The target is a DUF1492 domain-containing protein from Lentilactobacillus hilgardii.

Target sequence: MMKKISAKQQRAIDALKHDSDNQLLIQKLQWESTNTDHGDQIENNPQLRDLIYTHEVIKHCLANTSAPTRAIITDMYLHQSDLNTEGIAQKLHMTRRTLYNRRKKFLDELIRLLG

Starting nanobody, numbered sequentially along the chain: QVQLQESGGGLVQAGGSLTLSCAVSGLTPSIKQLGWFRQAPGKEREFVAAIILRGDLLYYTDSVKGRFTISRDNAKNTVFLQMNSLKPEDTAVYYCAAAGTYLNEYFKRPENIDYWGQGTQVTVSS

The two are predicted to dock like this:
């Protein structure tokens, strides 16, 4: 049976899955802020500021974790593999238990920083 | 009005350590990052380190990673730069900086900084 994912874990997973789309949106709005007369609103929009902070937290967590953990998070959420979890674990030369433990540690820190 | 005042600069031998402080007054919720820049004679002001206040997310330029540590004391509204293993190429005026953006890539650009301190000289001798 698959383990139940907590609401906080699901929020963190969703943030990871949407980060590339959110990054593109942030880049577009920054370009508009710099290159158009409509550009003064990016830091004054609370929802956009939360998206920006979420992206910075994800970037920070990825930069401060190990290469095996980055590979797990990349294959599961950022650039999603066609493989199931067992296939990802085999590709990365680790057990499913090791994969889940590394993922949990990463998600716990991400949850803590996202508040 | 946000005001930044650096202290702790001085002359130090190569391999030595120095701690810079930046006292921040008038800090508002609109300020999202605090950090340090430096400017050597004849060179452009360059990014050294930053902290995003919401989660205390830390950033460093590559040449100082492992040697410098940025931190802050929330109770005193003070930002610190601990500089260890100092090299002559670290010689510069160090500036405290504040900006209203969470984006560190924007913070690294001096033109995006909203408030500057007066600067404190750090001189590292051979």
């Amino acid at each position: 049976m698959m383990k139940k994912i907590s609401a906080k874990q699901q929020r963190a997973i969703d943030a990871l899955k949407h980060d590339s789309d959110n990054q593109l949106l942030i880049q577009k709005l920054q370009w508009e802020s710099t290159n158009t007369d409509h550009g003064d609103q990016i830091e004054n929009n609370p929802q956009l500021r939360d998206l920006i902070y979420t992206h910075e937290v994800i970037k920070h967590c990825l930069a401060n974790t190990s290469a095996p953990t980055r590979a797990i998070i990349t294959d599961m959420y950022l650039h999603q593999s066609d493989l199931n979890t067992e296939g990802i674990a085999q590709k990365l030369h680790m057990t499913r238990r090791t994969l889940y433990n590394r993922r949990k540690k990463f998600l716990d820190e991400l949850i803590r920083l996202l508040g | 009005q946000v005001q930044l005042q650096e202290s702790g600069g001085g002359l130090v031998q190569a391999g030595g350590s120095l701690t810079l402080s930046c006292a921040v007054s008038g800090l508002t919720p609109s300020i999202k990052q605090l950090g340090w820049f430096r400017q050597a004679p004849g060179k452009e002001r360059e990014f050294v380190a930053a902290i995003i206040l919401r989660g205390d997310l830390l950033y460093y330029t590559d040449s100082v990673k492992g040697r410098f540590t940025i931190s802050r004391d929330n109770a005193k509204n003070t930002v610190f730069l601990q500089m260890n293993s100092l090299k002559p190429e670290d010689t510069a005026v160090y500036y405290c900086a504040a900006a209203g953006t969470y984006l560190n890539e924007y913070f690294k650009r001096p033109e995006n900084i909203d408030y500057w301190g007066q600067g404190t000289q750090v001189t590292v001798s051979s």

Every structure and binding outcome described here was computed rather than measured.

## Mutant 1: positions 57 and 58

The first mutant put tyrosine in place of Leu57 and glutamine in place of Leu58, both in the nanobody's CDR2. Leu57 had rested against the target's Glu56, Val57, His60 and Leu113, while Leu58 only grazed His60. It underperformed the starting sequence in silico. No reliable binding pose emerged, perhaps because a large, polar-tipped ring did not fit the partly hydrophobic patch under Leu57.

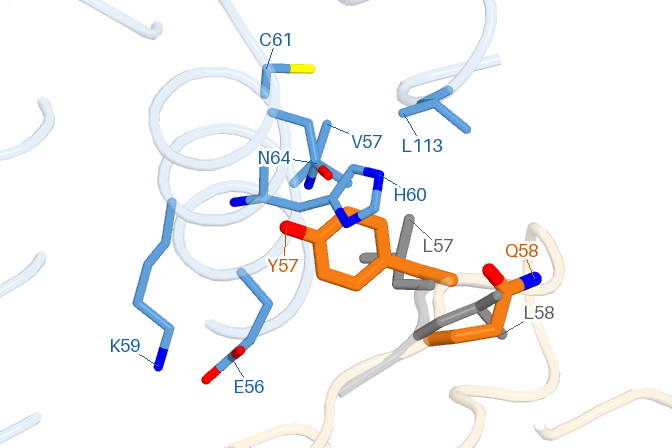
Tyrosine at 57 and glutamine at 58, overlaid on the parent's pose near target Glu56, Val57, His60 and Leu113, with old side chains gray, new ones orange and target residues blue. The close-ups each come from a single predicted structure, whose polar contacts are dashed; the text follows the consensus of the predictions, so the two can differ.

## Mutant 2: positions 57 and 106

The starting design, still the parent sequence, received phenylalanine in place of Leu57 and histidine in place of Tyr106, a CDR3 residue lying against target Gln30. This pair underperformed in silico and could not be placed with confidence. Phenylalanine kept position 57 hydrophobic, so shape may have been the problem, although the histidine could also have contributed.

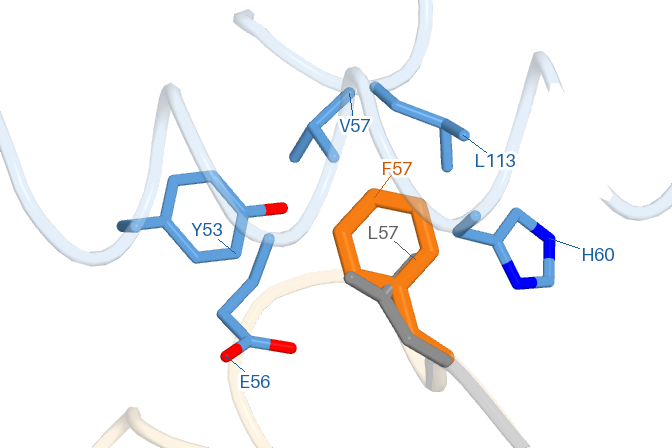
Phenylalanine at 57, overlaid on the parent's pose near target Tyr53, Val57, His60 and Leu113.

## Mutant 3: positions 59 and 106

Arginine went in place of Tyr59, which had hydrogen-bonded to target Glu56, and aspartate in place of Tyr106, the neighbor of target Gln30. In silico, the mutant underperformed the parent sequence. Its pose was uncertain. Arginine can pair with glutamate, but here it may have been repelled by the target's nearby Lys59.

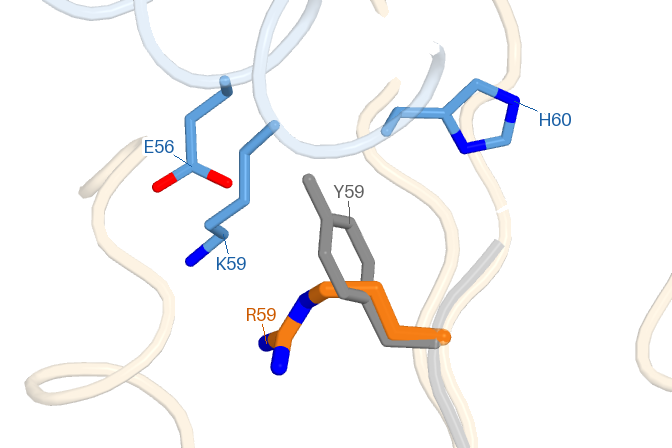
Arginine at 59, overlaid on the parent's pose near target Glu56, Lys59 and His60.

## Mutant 4: positions 54 and 103

This mutant carried leucine in place of Arg54 and aspartate in place of Leu103. Arg54 had formed a salt bridge with target Asp50 and leaned on Tyr53; Leu103 had touched the target's Ile26, Gln30 and Ile52. The result was underperformance in silico, with no dependable pose. Losing the salt bridge and bringing a negative charge near target Glu56 were both plausible causes.

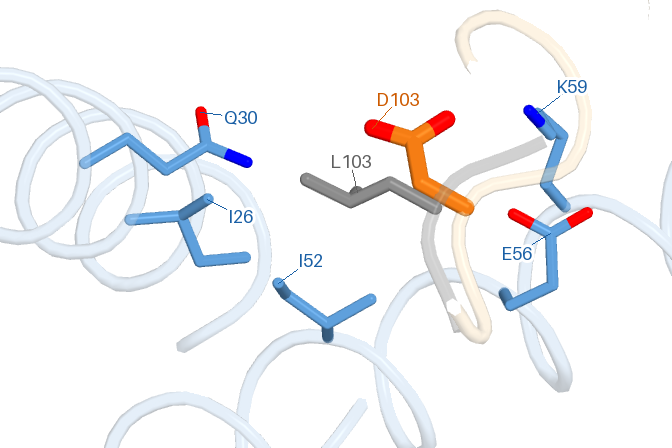
Aspartate at 103, with target Ile26, Gln30, Ile52 and Glu56.

## Mutant 5: positions 57 and 105

Isoleucine in place of Leu57, on the target's Val57 and Leu113 patch, was paired with tryptophan in place of Glu105, which had just brushed target Lys59. The mutant underperformed in silico, and its binding mode was unresolved. Isoleucine branches closer to the backbone than leucine and may have fitted poorly, while tryptophan added bulk and removed an acid near the lysine.

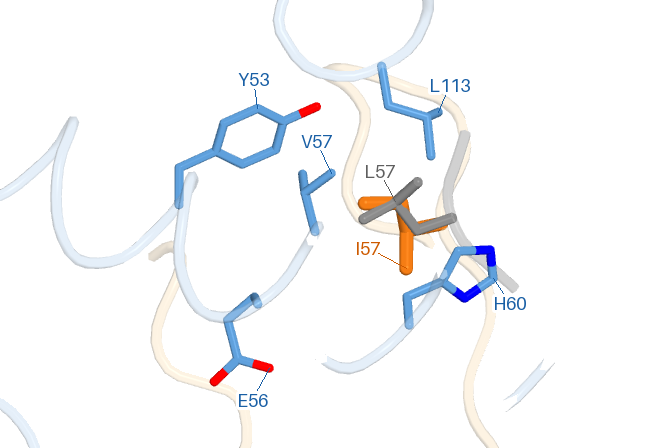
Isoleucine at 57, with target Tyr53, Val57, His60 and Leu113.

## Mutant 6: positions 32 and 104

The next mutations were aspartate in place of Lys32 in CDR1 and isoleucine in place of Asn104 in CDR3. Lys32 had sat close to the like-charged target Arg49, and Asn104 had made a backbone hydrogen bond to target Glu56. This mutant outperformed the parent sequence in silico and replaced it.

Asp32 touched Arg49 only lightly, as Ile104 did Glu56. The nanobody's Leu103 gained contact with Glu56, while its Leu57 lost that contact and its Tyr102 came away from target Tyr53. Relief of the repulsion with Arg49 was the likeliest benefit, though neither mutation was tested alone.

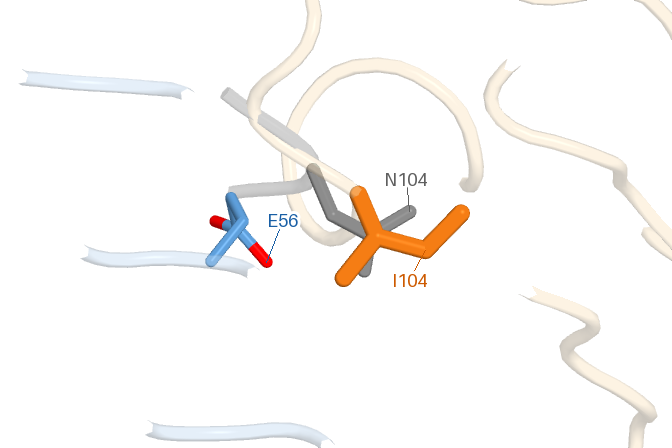
Isoleucine at 104, with target Glu56.

## Mutant 7: positions 33 and 105

Serine was introduced in place of Gln33, and aspartate in place of Glu105. Neither old residue had a steady target contact in the new parent. The combination outperformed it in silico, and both mutations were carried forward.

Ser33 made no steady contact either, but Asp105 formed a salt bridge with target Lys59. The nanobody's Tyr102 gained a hydrogen bond to Arg49 and returned to Tyr53, while its Ile52 lost contact with Tyr53 and its Leu103 with Glu56. The shorter acid may have held its charge in a better position for the lysine, although an indirect effect of Ser33 remained possible.

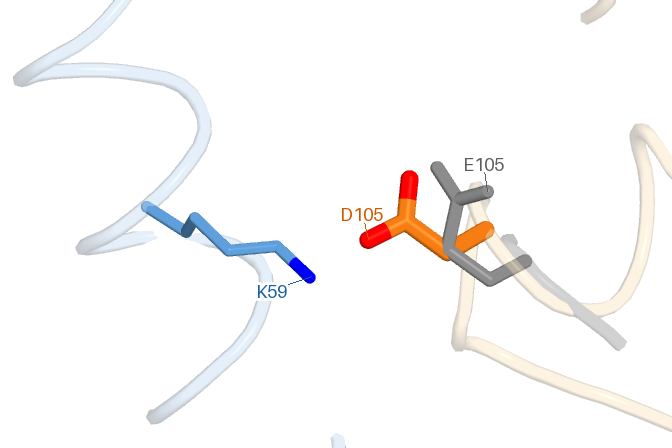
Aspartate at 105, with target Lys59.

## Mutant 8: positions 29 and 103

This mutant had serine in place of Pro29, which had grazed target Arg49, and threonine in place of Leu103, by then packed only against target Ile52. In silico it outperformed the parent sequence and became the new parent.

Ser29 still only skimmed Arg49, and Thr103 made marginal contact with the target's Ile52 and Glu56. These contacts did not explain the gain, which may have come from a change in how the loops settled.

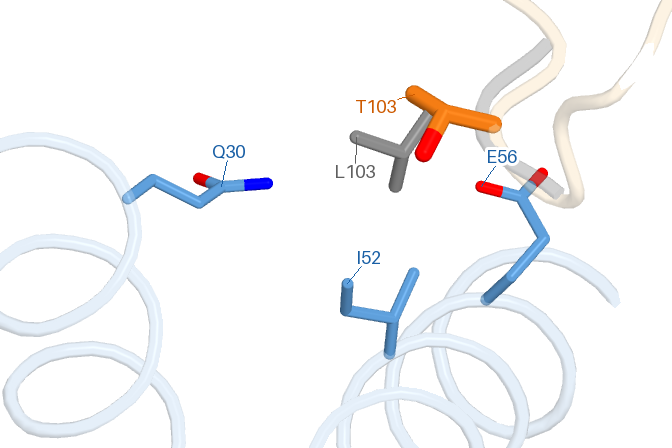
Threonine at 103, with target Gln30, Ile52 and Glu56.

## Mutant 9: positions 29 and 102

Tryptophan in place of Ser29, at the fringe of target Arg49, came with valine in place of Tyr102. That tyrosine had hydrogen-bonded to Arg49 and packed against both Arg49 and Tyr53. The mutant underperformed in silico by a wide margin.

Trp29 made little contact with Arg49 despite its size. Val102 lay against the target's Ile52 and Tyr53 but no longer engaged the arginine, probably because it lacked tyrosine's reach and hydroxyl group.

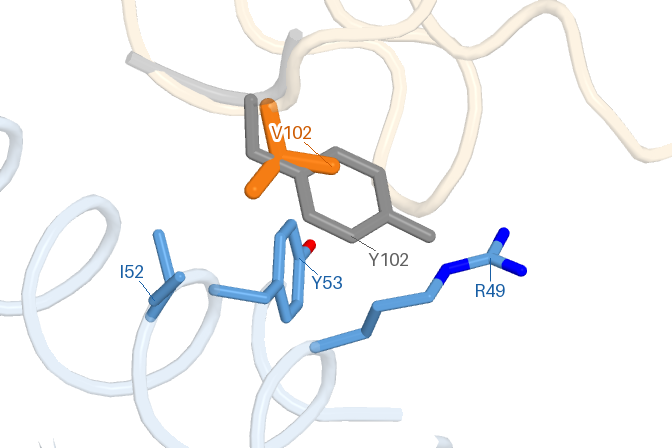
Valine at 102, with target Arg49, Ile52 and Tyr53.

## Mutant 10: positions 58 and 102

Valine in place of Tyr102, the partner of target Arg49 and Tyr53, was now combined with phenylalanine in place of Leu58, which had lightly touched target His60. This mutant underperformed the parent sequence in silico.

Phe58 remained peripheral, Val102 again traded Arg49 for target Ile52, and the nanobody's own Ile52 lost contact with Glu56. Two setbacks sharing the valine suggested that the tyrosine's hold on Arg49 mattered.

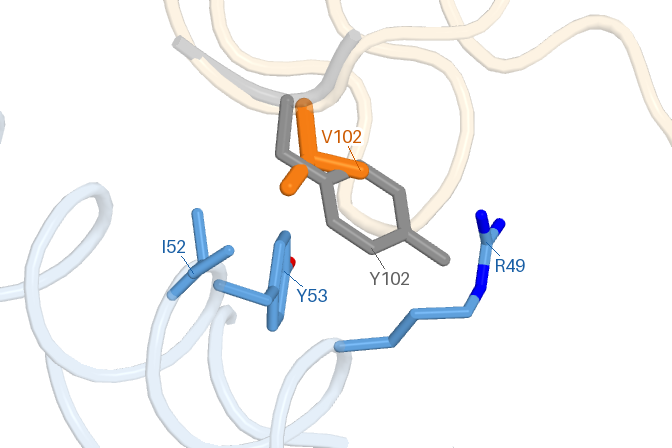
Valine at 102 in this mutant, with target Arg49, Ile52 and Tyr53.

## Mutant 11: positions 29 and 57

Threonine went in place of Ser29, at the edge of target Arg49, and phenylalanine in place of Leu57, which now contacted the target's Tyr53, Glu56, Val57, His60 and Leu113. The pair heavily underperformed in silico, yielding no trustworthy pose. Since position 29 was marginal to the interface, an aromatic ring crowding the leucine's site was the more likely cause.

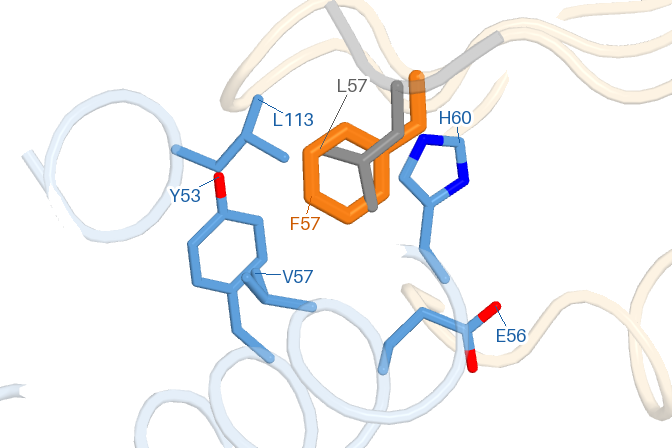
Phenylalanine at 57, with target Tyr53, Glu56, Val57, His60 and Leu113.

## Mutant 12: positions 52 and 57

CDR2 received valine in place of Ile52, which had rested on target Glu56, and arginine in place of Leu57, with its broad contact around target Val57. In silico, the mutant greatly underperformed the parent sequence. It could not be positioned reliably. Arginine probably brought too much length and charge to a site suited to leucine, and the smaller valine may have loosened the packing.

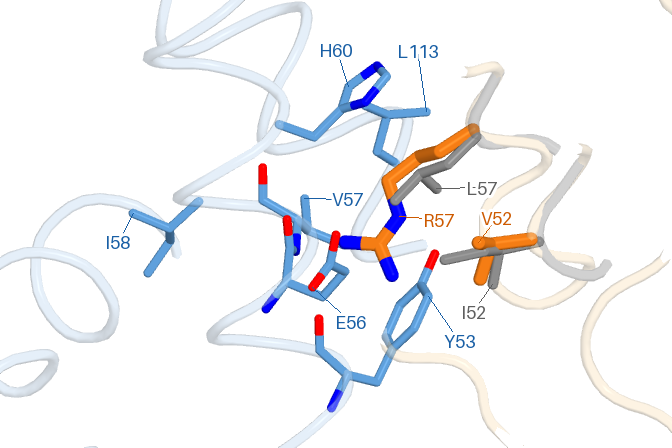
Arginine at 57 and valine at 52, overlaid on the parent's pose near target Tyr53, Glu56, Val57 and Leu113.

## Mutant 13: positions 104 and 105

Leucine was put in place of both Ile104, which had packed against target Glu56, and Asp105, the salt-bridge partner of target Lys59. Underperformance in silico was severe, and no clear pose was found. Leucine could not pair with the lysine's charge, which probably cost more than the change of shape at 104.

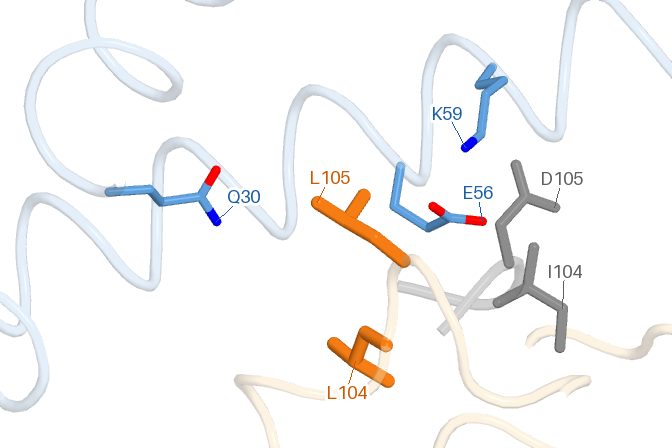
Leucines at 104 and 105, overlaid on the parent's pose near target Gln30, Glu56 and Lys59.

## Mutant 14: positions 54 and 59

This mutant had glutamate in place of Arg54 and serine in place of Tyr59. Arg54 had engaged the target's Asp50 and Tyr53, while Tyr59 had hydrogen-bonded to Glu56 and lain against His60. It underperformed the parent sequence by far in silico, leaving the pose undetermined. Glutamate would be expected to repel Asp50, and serine was probably too short to reach the tyrosine's partners.

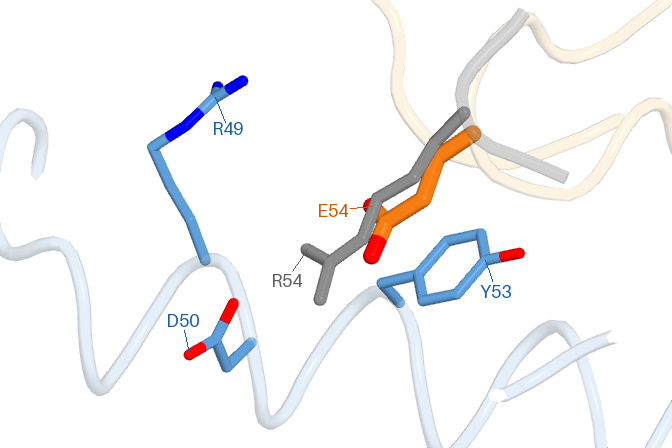
Glutamate at 54, overlaid on the parent's pose near target Arg49, Asp50 and Tyr53.

## Mutant 15: positions 32 and 102

Serine in place of Asp32 accompanied aspartate in place of Tyr102. In the parent, Asp32 had by now formed a salt bridge with target Arg49, the same residue that Tyr102 hydrogen-bonded. The mutant strongly underperformed in silico and had no credible pose. An acid at 102 apparently could not make up for losing both the original salt bridge and the aromatic ring.

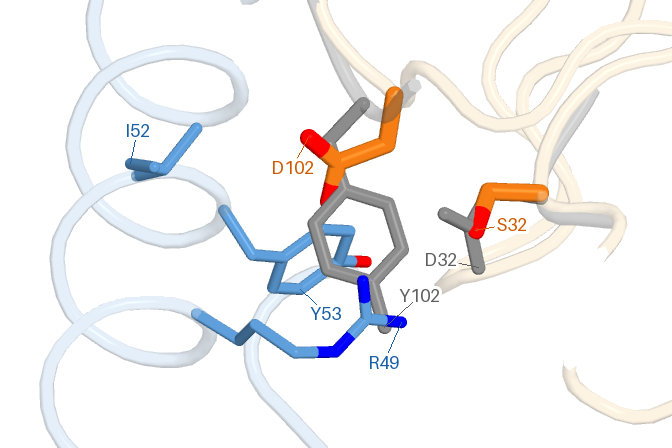
Aspartate at 102 and serine at 32, overlaid on the parent's pose near target Arg49, Ile52 and Tyr53.

## Mutant 16: positions 32 and 102

The same two partners of target Arg49 were changed, with glycine in place of Asp32 and histidine in place of Tyr102. In silico, this pair underperformed by a large margin. The pose was again uncertain. Glycine offered no charge to the arginine, and histidine's smaller ring may not have spanned Arg49 and Tyr53.

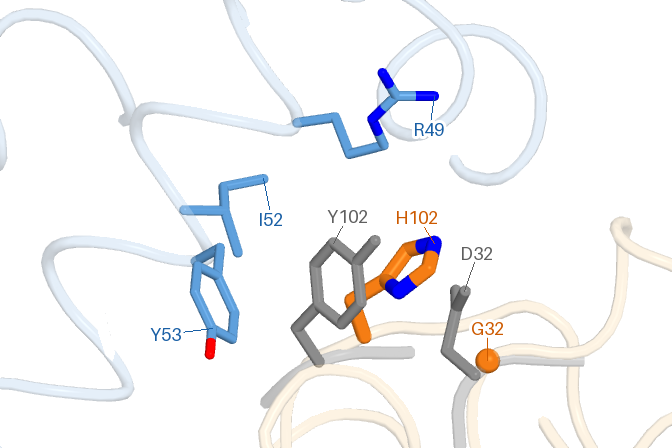
Histidine at 102 and glycine at 32, with target Arg49, Ile52 and Tyr53.

## What the predictions favor

Mutant 8 was the best design overall. It far outperformed the starting nanobody in silico and had a confidently predicted interface, with Ser29, Asp32, Ser33, Thr103, Ile104 and Asp105 as its new residues.

Final sequence: QVQLQESGGGLVQAGGSLTLSCAVSGLTSSIDSLGWFRQAPGKEREFVAAIILRGDLLYYTDSVKGRFTISRDNAKNTVFLQMNSLKPEDTAVYYCAAAGTYTIDYFKRPENIDYWGQGTQVTVSS

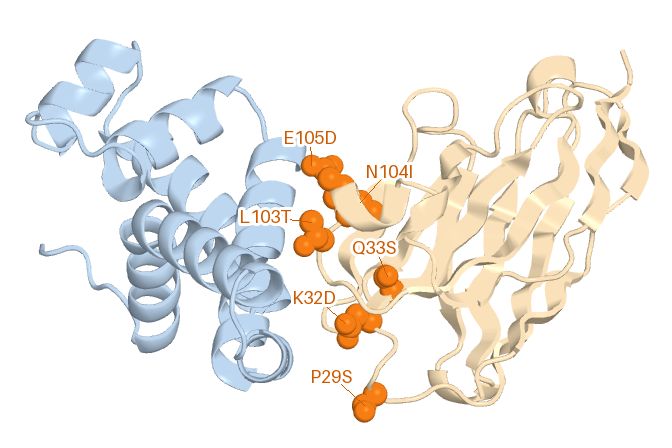
The final complex, with the target pale blue, the nanobody pale orange and the side chains that differ from the start as orange spheres.

The modelled site was a helical surface running mainly from target Arg49 to His60. The predictions favored an opposite charge for three of its residues: nanobody Asp32 for Arg49, Arg54 for Asp50 and Asp105 for Lys59.

They also favored leucine at nanobody position 57, against the target's Val57, His60 and Leu113, and two tyrosines that combined packing with a hydrogen bond: Tyr102 at Arg49 and Tyr53, and Tyr59 at Glu56 and His60. The nanobody's Ile52 and Ile104 packed against target Glu56, and its Gly55 backbone hydrogen-bonded to Tyr53.

Every mutation was tested in a pair, so single-position preferences remain inferences. Within that limit, the predictions argued against like charges facing the target's Arg49 or Asp50, uncharged replacements for the salt-bridging residues, smaller side chains in place of Tyr59 or Tyr102, and aromatic, charged or β-branched residues in place of Leu57.